# Designing a nanobody against a phage gp6-like connector protein

Our target is the phage gp6-like head-tail connector protein from Eubacteriales.

Target sequence: MRTIKELEDLLDWTNNEEYQDLMRRKRIYLSAPDIDTYTELQALALAIYSDAKFAFSCNDITLEELHSVQEHILSGLWRYHE

Starting nanobody, numbered sequentially like the target: QVKLQESGGGLVQPGESLTLSCAVSVRVDDLLLVGWYRQAPGKQREMVASIAPLGFTVYLDSVKGRFTVSRDNTKNTVKLQMNSLKPEDTAIYYCNALKRVRGDVSFYWGQGTQVTVSS

Modelled complex:
Amino acid sequence: MRTIKELEDLLDWTNNEEYQDLMRRKRIYLSAPDIDTYTELQALALAIYSDAKFAFSCNDITLEELHSVQEHILSGLWRYHE
Amino acid sequence: QVKLQESGGGLVQPGESLTLSCAVSVRVDDLLLVGWYRQAPGKQREMVASIAPLGFTVYLDSVKGRFTVSRDNTKNTVKLQMNSLKPEDTAIYYCNALKRVRGDVSFYWGQGTQVTVSS
Repeated sequence: MRTIKELEDLLDWTNNEEYQDLMRRKRIYLSAPDIDTYTELQALALAIYSDAKFAFSCNDITLEELHSVQEHILSGLWRYHE
Repeated sequence: QVKLQESGGGLVQPGESLTLSCAVSVRVDDLLLVGWYRQAPGKQREMVASIAPLGFTVYLDSVKGRFTVSRDNTKNTVKLQMNSLKPEDTAIYYCNALKRVRGDVSFYWGQGTQVTVSS
């Protein structure tokens, strides 16, 4: 199973502006949550996650790797915690 | 600018069906994600269903198997088929879209359409 860093490189997320925006804004959101930011970040995370889902459908990553990426992207965004 | 307009809401009885439509002012293929959110009185807005490029979908657990989101690229619309409606589905339903604009992601919301499920 490849690491998150290896999967980021495989998915070309190091150069993906949406991914970089997500990770930056997620860090800020987790320190000062609000419902409007949460809604935007969840939607953005789902859009980015769809790239990994596509890679899985092409057999480029395993199901276990897809779940690892899902947790990396969507941890803290499945529901608004207040 | 992306404009979103919902339609298809109404008053129905438990067990009935409704189809919501979201008209989008740009090609749906140009969007990163389109989704349906809902907000009931006194509750926070929650994602109901989202559809991404290549047809990947995500659903709120309580609507899985009852609701189906789909895209119609020829009509620039996104639809939410709601079957087996329950009183707890009563809410204002909003269409939401994400679009990349000059390297940034912009978010767009419709005005909402009311769905009321009561006996």

Every structure and binding effect here comes from computation, not measurement.

## 1. Positions 52 and 103

We begin by changing the binder's alanine 52 to leucine and glycine 103 to tyrosine. In simulations, this design binds less favorably than our baseline, the starting nanobody. Ala52 in CDR2 only grazes target Ser50, and Gly103 in CDR3 grazes target Glu17. The bulkier pair yields no reliable pose, so crowding is only a guess.

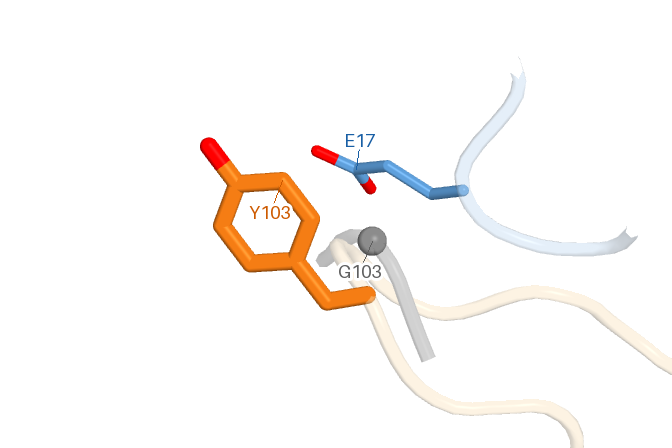
Glycine 103 to tyrosine, overlaid on the earlier pose near Glu17, with the old side chain gray, the new one orange and target residues blue. Only one of the repeated predictions is pictured each time, with dashes for its possible hydrogen bonds; only those that persist from model to model count as bonds in the text.

## 2. Positions 100 and 103

So, arginine 100 to tyrosine and glycine 103 to threonine, versus the baseline: predicted binding is weaker. Arg100 in CDR3 forms a salt bridge with target Glu18, which neutral tyrosine cannot reproduce. That may be the cost, but the new pose is uncertain and two things change at once.

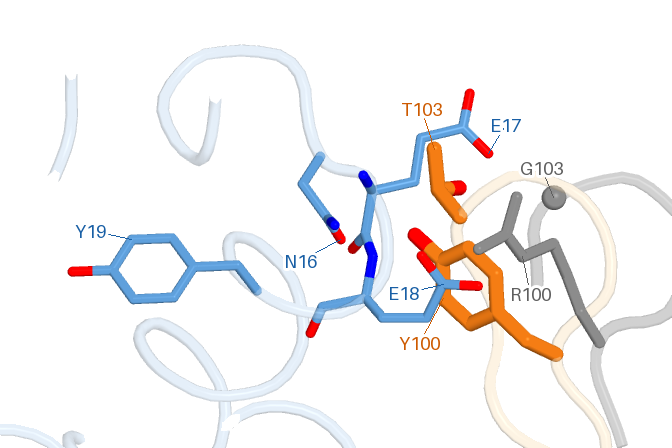
Arginine 100 to tyrosine and glycine 103 to threonine, overlaid on the earlier pose near target Asn16, Glu17, Glu18 and Tyr19.

## 3. Positions 54 and 103

Leucine 54 to arginine, with glycine 103 to histidine, makes the nanobody a better predicted binder. In CDR2, Arg54 keeps leucine's contact with target Phe54 and adds a salt bridge to Asp51. His103 hydrogen-bonds to target Glu17, which the binder's Arg100 now reaches too. Both mutations plausibly suit these acidic spots, and the pair becomes our baseline.

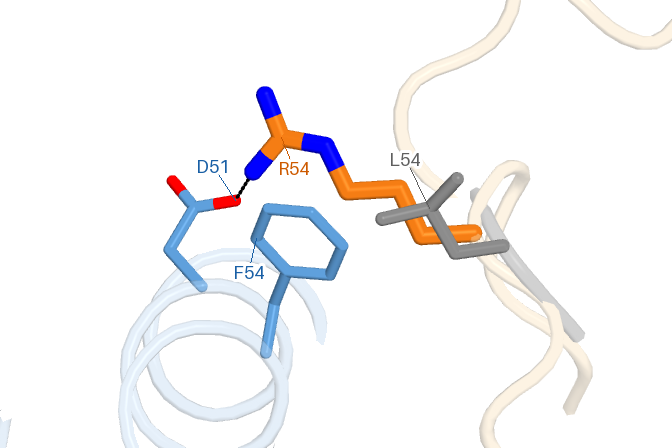
Leucine 54 to arginine, with target Asp51 and Phe54.

## 4. Positions 32 and 107

Next come leucine 32 to valine and phenylalanine 107 to valine. Honestly, the prediction looks like a big step backward. Leu32 in CDR1 brushes target Glu18 and Ala47, while Phe107 in CDR3 rests against target Glu40. Both side chains shrink, and without a dependable pose we cannot tell which matters.

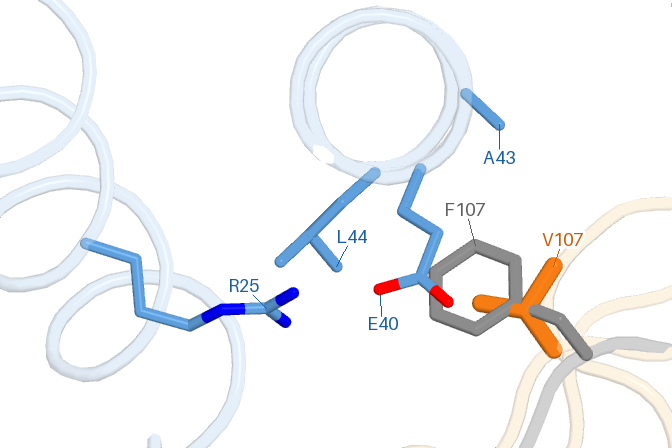
Phenylalanine 107 to valine, with target Arg25, Glu40, Ala43 and Leu44.

## 5. Positions 105 and 107

With valine 105 to tyrosine and phenylalanine 107 to isoleucine, modelled engagement with the target fades. Val105 in CDR3 hardly reaches the target, whereas Tyr105 lies against Glu18, Asp21 and Leu44 and hydrogen-bonds to the Glu18 backbone. Ile107 keeps target Glu40 and adds Thr39. The interface looks richer, so the contacts don't explain this result.

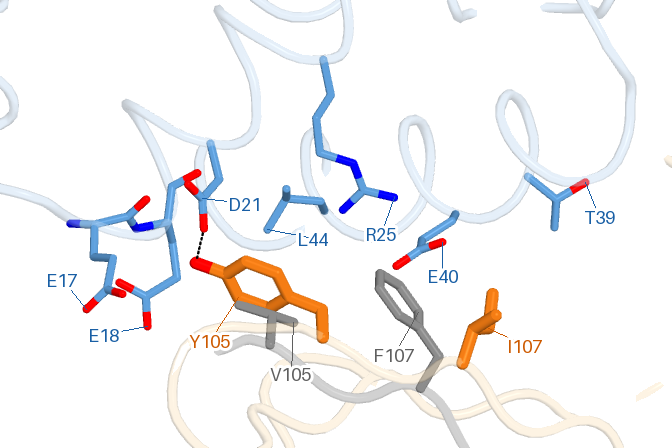
Valine 105 to tyrosine and phenylalanine 107 to isoleucine, with target Glu17, Glu18, Asp21, Arg25, Thr39, Glu40 and Leu44.

## 6. Positions 33 and 100

Leucine 33 to aspartate, plus arginine 100 to serine: probably a much worse binder, by prediction. Leu33 in CDR1 covers target Ala43 and Ala47, and Arg100 pairs with target Glu17 and Glu18. No trustworthy pose emerges, but putting charge on a nonpolar patch and removing salt bridges could each hurt.

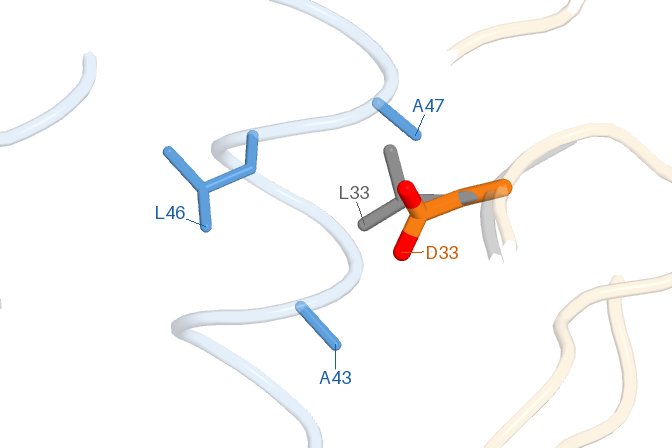
Leucine 33 to aspartate, overlaid on the earlier pose near target Ala43, Leu46 and Ala47.

## 7. Positions 56 and 107

Now take phenylalanine 56 to tyrosine and phenylalanine 107 to valine. The simulated complex is less favorable than the baseline. Phe56 in CDR2 leans on target Lys53 and Phe54, and Phe107 on target Glu40. One ring gains a hydroxyl and the other disappears, but an unresolved pose leaves the cause open.

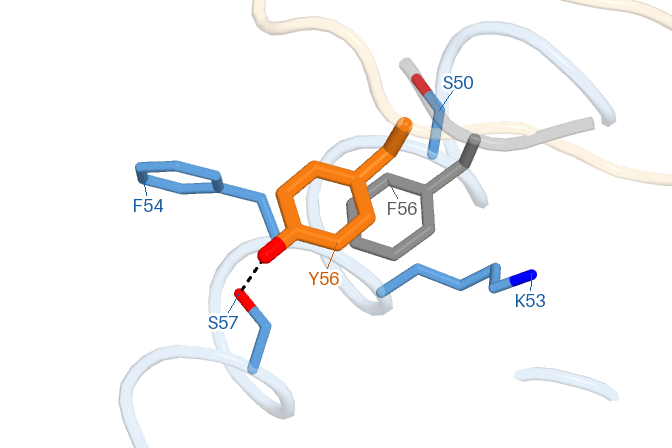
Phenylalanine 56 to tyrosine, with target Ser50, Lys53, Phe54 and Ser57.

## 8. Positions 50 and 54

How do serine 50 to threonine and arginine 54 to asparagine compare with the baseline? Computed binding is weaker. Position 50 in CDR2 only skims target Leu46 either way. Asn54 still meets target Phe54, but trades the Asp51 salt bridge for a hydrogen bond to the target's Ser50 backbone, possibly a poor exchange.

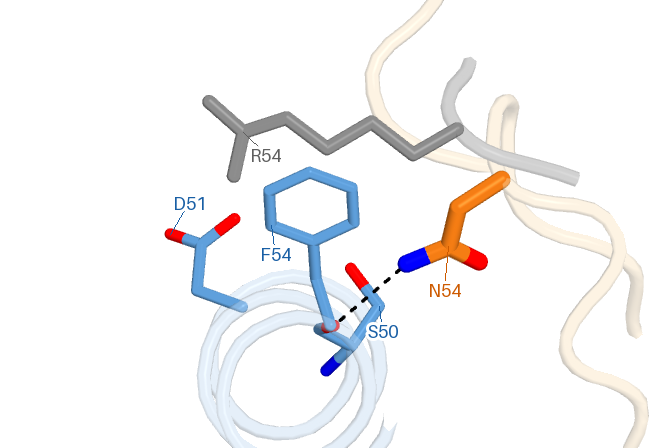
Arginine 54 to asparagine, with target Ser50, Asp51 and Phe54.

## 9. Positions 98 and 107

Leucine 98 to proline, with phenylalanine 107 to tryptophan, makes predicted binding worse. Leu98 in CDR3 sits on target Ala43 and Leu44, a natural hydrophobic match. Proline might lose that fit or bend the loop, and tryptophan adds bulk beside target Glu40. The pose is too uncertain to say more.

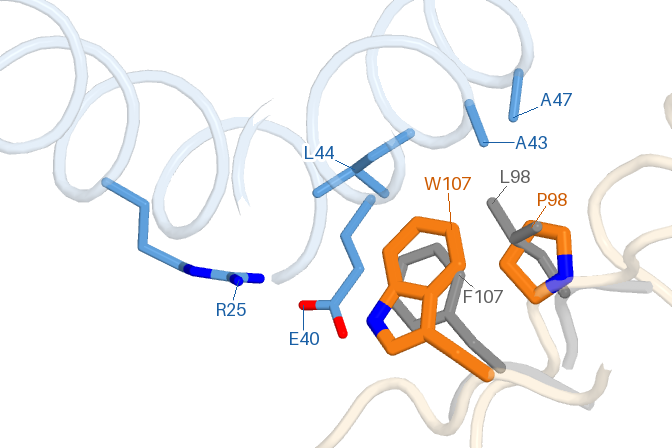
Leucine 98 to proline and phenylalanine 107 to tryptophan, with target Arg25, Glu40, Ala43, Leu44 and Ala47.

## 10. Positions 32 and 58

Here we have leucine 32 to arginine and valine 58 to phenylalanine. Frankly, the prediction looks like a large improvement. Where leucine made only glancing contact, Arg32 forms salt bridges with target Glu18 and Asp51 and hydrogen-bonds to the Ala47 backbone. In CDR2, Val58 reached just target Leu46, while Phe58 also spreads over Tyr49, Ser50, Lys53 and Tyr80.

The binder's Arg100 gives up its bridge to Glu18, but the new charge pairing and broad ring contact apparently outweigh that. We carry both mutations forward as the baseline.

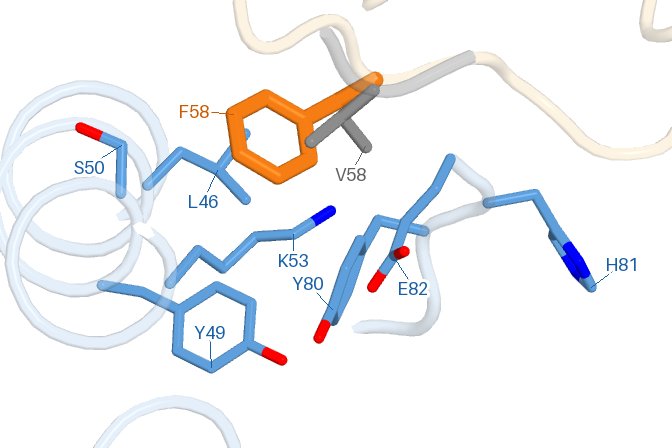
Valine 58 to phenylalanine, with target Leu46, Tyr49, Ser50, Lys53, Tyr80, His81 and Glu82.

## 11. Positions 32 and 58

With arginine 32 to tyrosine and phenylalanine 58 to lysine, predicted engagement falls sharply. Tyrosine lacks the charge to pair with target Glu18 and Asp51, and lysine replaces a ring with a positive charge near target Lys53. Either could be costly, though no convincing pose is available to check.

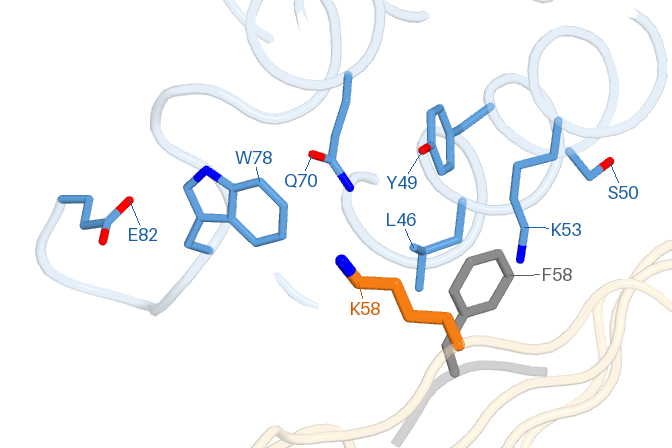
Phenylalanine 58 to lysine, with target Leu46, Tyr49, Ser50, Lys53, Gln70, Trp78 and Glu82.

## 12. Positions 56 and 57

Phenylalanine 56 to tryptophan, plus threonine 57 to glutamate: likely a worse binder, says the model. Trp56 retains target Ser50, Lys53 and Phe54 and adds Ser57, while its CDR2 neighbor at 57 has no lasting contact before or after. The binder's Met47 slips off target Leu46, but the contacts offer no clear explanation.

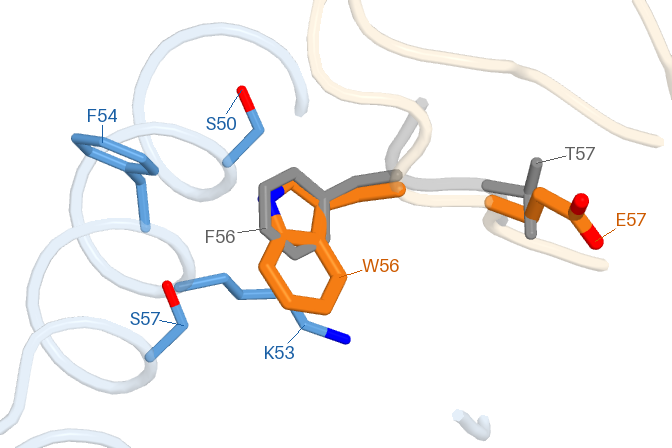
Phenylalanine 56 to tryptophan and threonine 57 to glutamate, with target Ser50, Lys53, Phe54 and Ser57.

## 13. Positions 32 and 58

In simulations, arginine 32 to tyrosine with phenylalanine 58 to methionine binds far less favorably than the baseline. Methionine keeps position 58 nonpolar, yet the pose is again unreliable. Losing Arg32's bridges to target Glu18 and Asp51 is a suspect shared with design 11, but so is losing the ring.

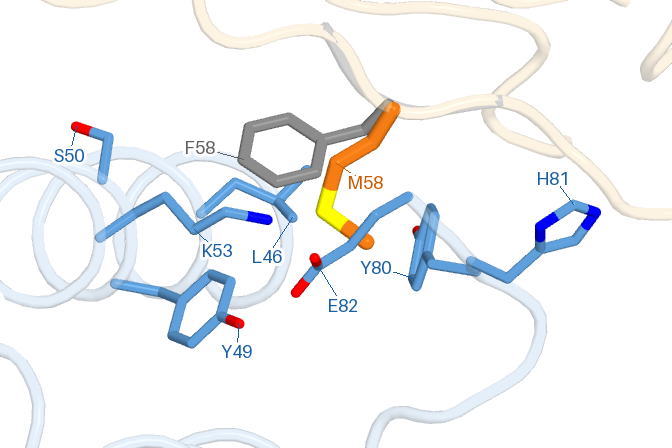
Phenylalanine 58 to methionine, with target Leu46, Tyr49, Ser50, Lys53, Tyr80, His81 and Glu82.

## 14. Positions 56 and 57

So, phenylalanine 56 to histidine and threonine 57 to leucine, against the baseline: modelled binding is much weaker. His56 keeps target Lys53 but loses Ser50 and Phe54, and Leu57 finds no stable partner. The smaller, more polar ring may cover this surface poorly.

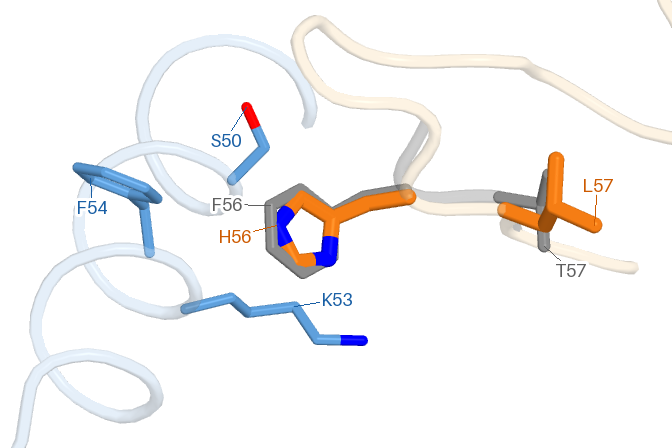
Phenylalanine 56 to histidine and threonine 57 to leucine, with target Ser50, Lys53 and Phe54.

## 15. Positions 52 and 58

Alanine 52 to leucine, with phenylalanine 58 to proline, makes computed binding much worse. Leu52 gains a hold on target Leu46, Ala47 and Ser50, but Pro58 retains only Leu46 from the ring's wide footprint. That loss probably dominates, though Leu52 also appears in design 1 and may contribute.

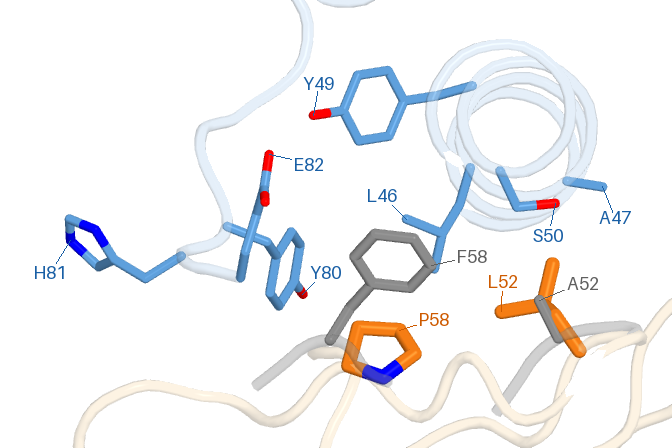
Alanine 52 to leucine and phenylalanine 58 to proline, with target Leu46, Ala47, Tyr49, Ser50, Tyr80, His81 and Glu82.

## 16. Positions 105 and 107

Next are valine 105 to threonine and phenylalanine 107 to serine. Honestly, this looks like a predicted improvement. Thr105, like valine, only skims the target, and Ser107 abandons the ring's contacts with target Glu40 and Ala43. The contacts don't account for the gain, though small polar residues may suit this charged neighborhood. The pair becomes our baseline.

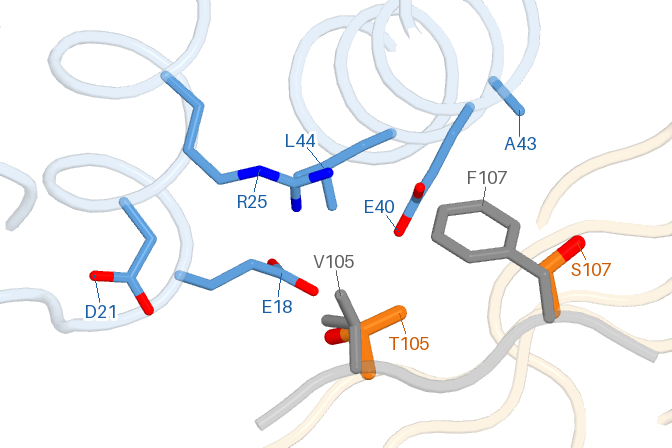
Valine 105 to threonine and phenylalanine 107 to serine, with target Glu18, Asp21, Arg25, Glu40, Ala43 and Leu44.

## 17. Positions 32 and 59

With arginine 32 to phenylalanine and tyrosine 59 to proline, expected engagement drops steeply. Phe32 touches target Glu18, but the salt bridges and backbone hydrogen bond vanish, and the binder's His103 lets go of Glu17. Pro59 loses a faint contact with target Tyr80. The missing charge seems central, although proline could also distort CDR2.

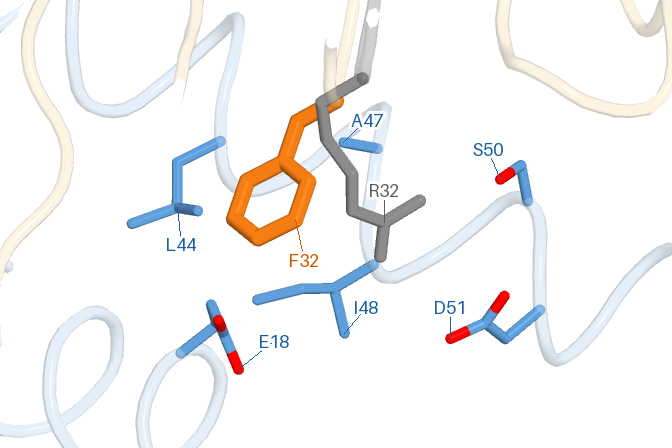
Arginine 32 to phenylalanine, with target Glu18, Leu44, Ala47, Ile48, Ser50 and Asp51.

## 18. Positions 33 and 54

Leucine 33 to tyrosine, plus arginine 54 to leucine: probably a neutral change in predicted binding. Tyr33 keeps target Ala43 and swaps Ala47 for Leu46. Leu54 stays against target Phe54 without the Asp51 salt bridge. That bridge may be dispensable with Arg32 present, or tyrosine may compensate. The baseline stands.

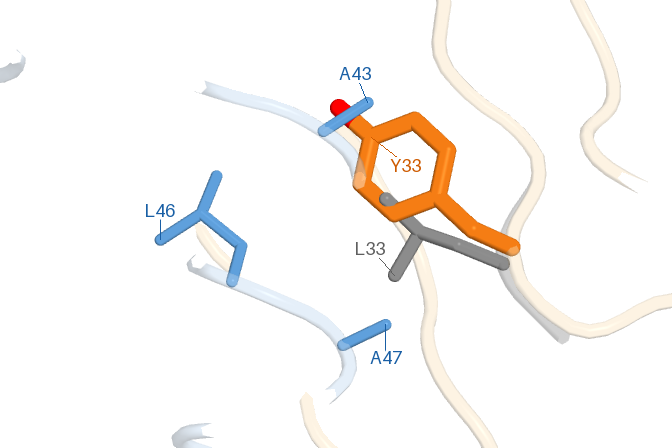
Leucine 33 to tyrosine, with target Ala43, Leu46 and Ala47.

## 19. Positions 32 and 54

In simulations, arginine 32 to asparagine with arginine 54 to leucine binds far less favorably than the baseline. Both partners of target Asp51 are gone, and no credible pose emerges. Because design 18 tolerates Leu54, suspicion falls on losing Arg32, or on losing both charges together.

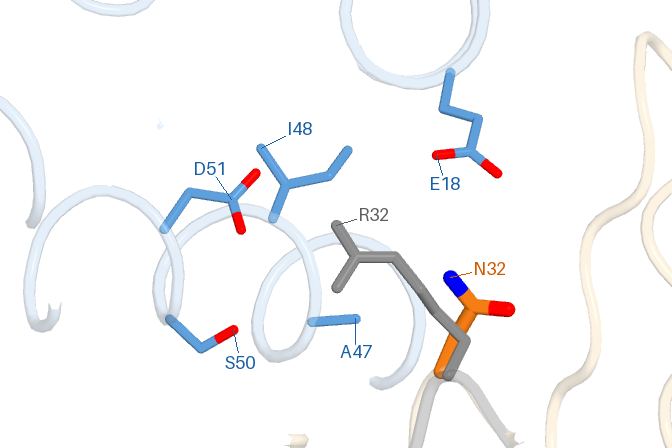
Arginine 32 to asparagine, with target Glu18, Ala47, Ile48, Ser50 and Asp51.

## What this target wants

The best nanobody is design 16, with a confidently modelled interface and far better predicted binding than the start. It carries Arg32, Arg54, Phe58, His103, Thr105 and Ser107.

Its sequence: QVKLQESGGGLVQPGESLTLSCAVSVRVDDLRLVGWYRQAPGKQREMVASIAPRGFTFYLDSVKGRFTVSRDNTKNTVKLQMNSLKPEDTAIYYCNALKRVRHDTSSYWGQGTQVTVSS

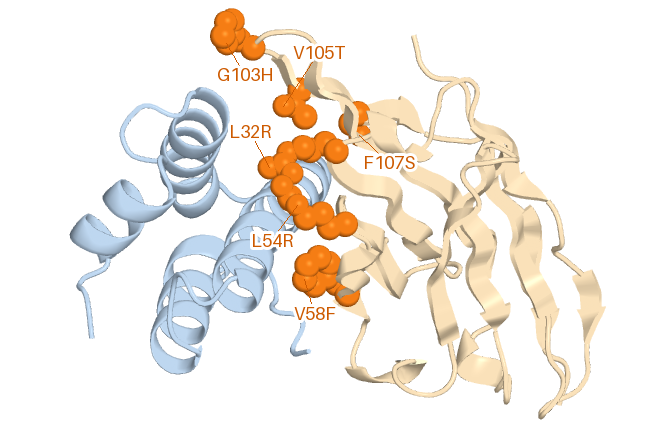
The whole final complex, with the target pale blue, the binder pale orange and side chains that differ from the start as orange spheres.

The predictions favor long, positive side chains facing the target's acids. Arg32 links Glu18 and Asp51, and Arg100 pairs with Glu18, while His103 supplies a hydrogen bond to Glu17. Arg54 also meets Asp51, but seems more negotiable.

They also favor hydrophobic cover along the target's helix: Phe58 over Leu46 through Lys53, Phe56 against Lys53 and Phe54, and Leu33 and Leu98 around Ala43. Binder framework residues, including Tyr37, Arg45, Met47 and Trp109, extend the interface to target Asp36, Thr39 and Tyr80. At 105 and 107, the small polar pair fares best.

Mutations always come in pairs here, so individual credit remains an inference. Still, the predictions argue against removing Arg32 or Arg100, replacing the phenylalanines at 56 and 58, putting an acid at 33, or introducing proline at 58, 59 or 98. They also caution against adding bulk merely to make more contacts.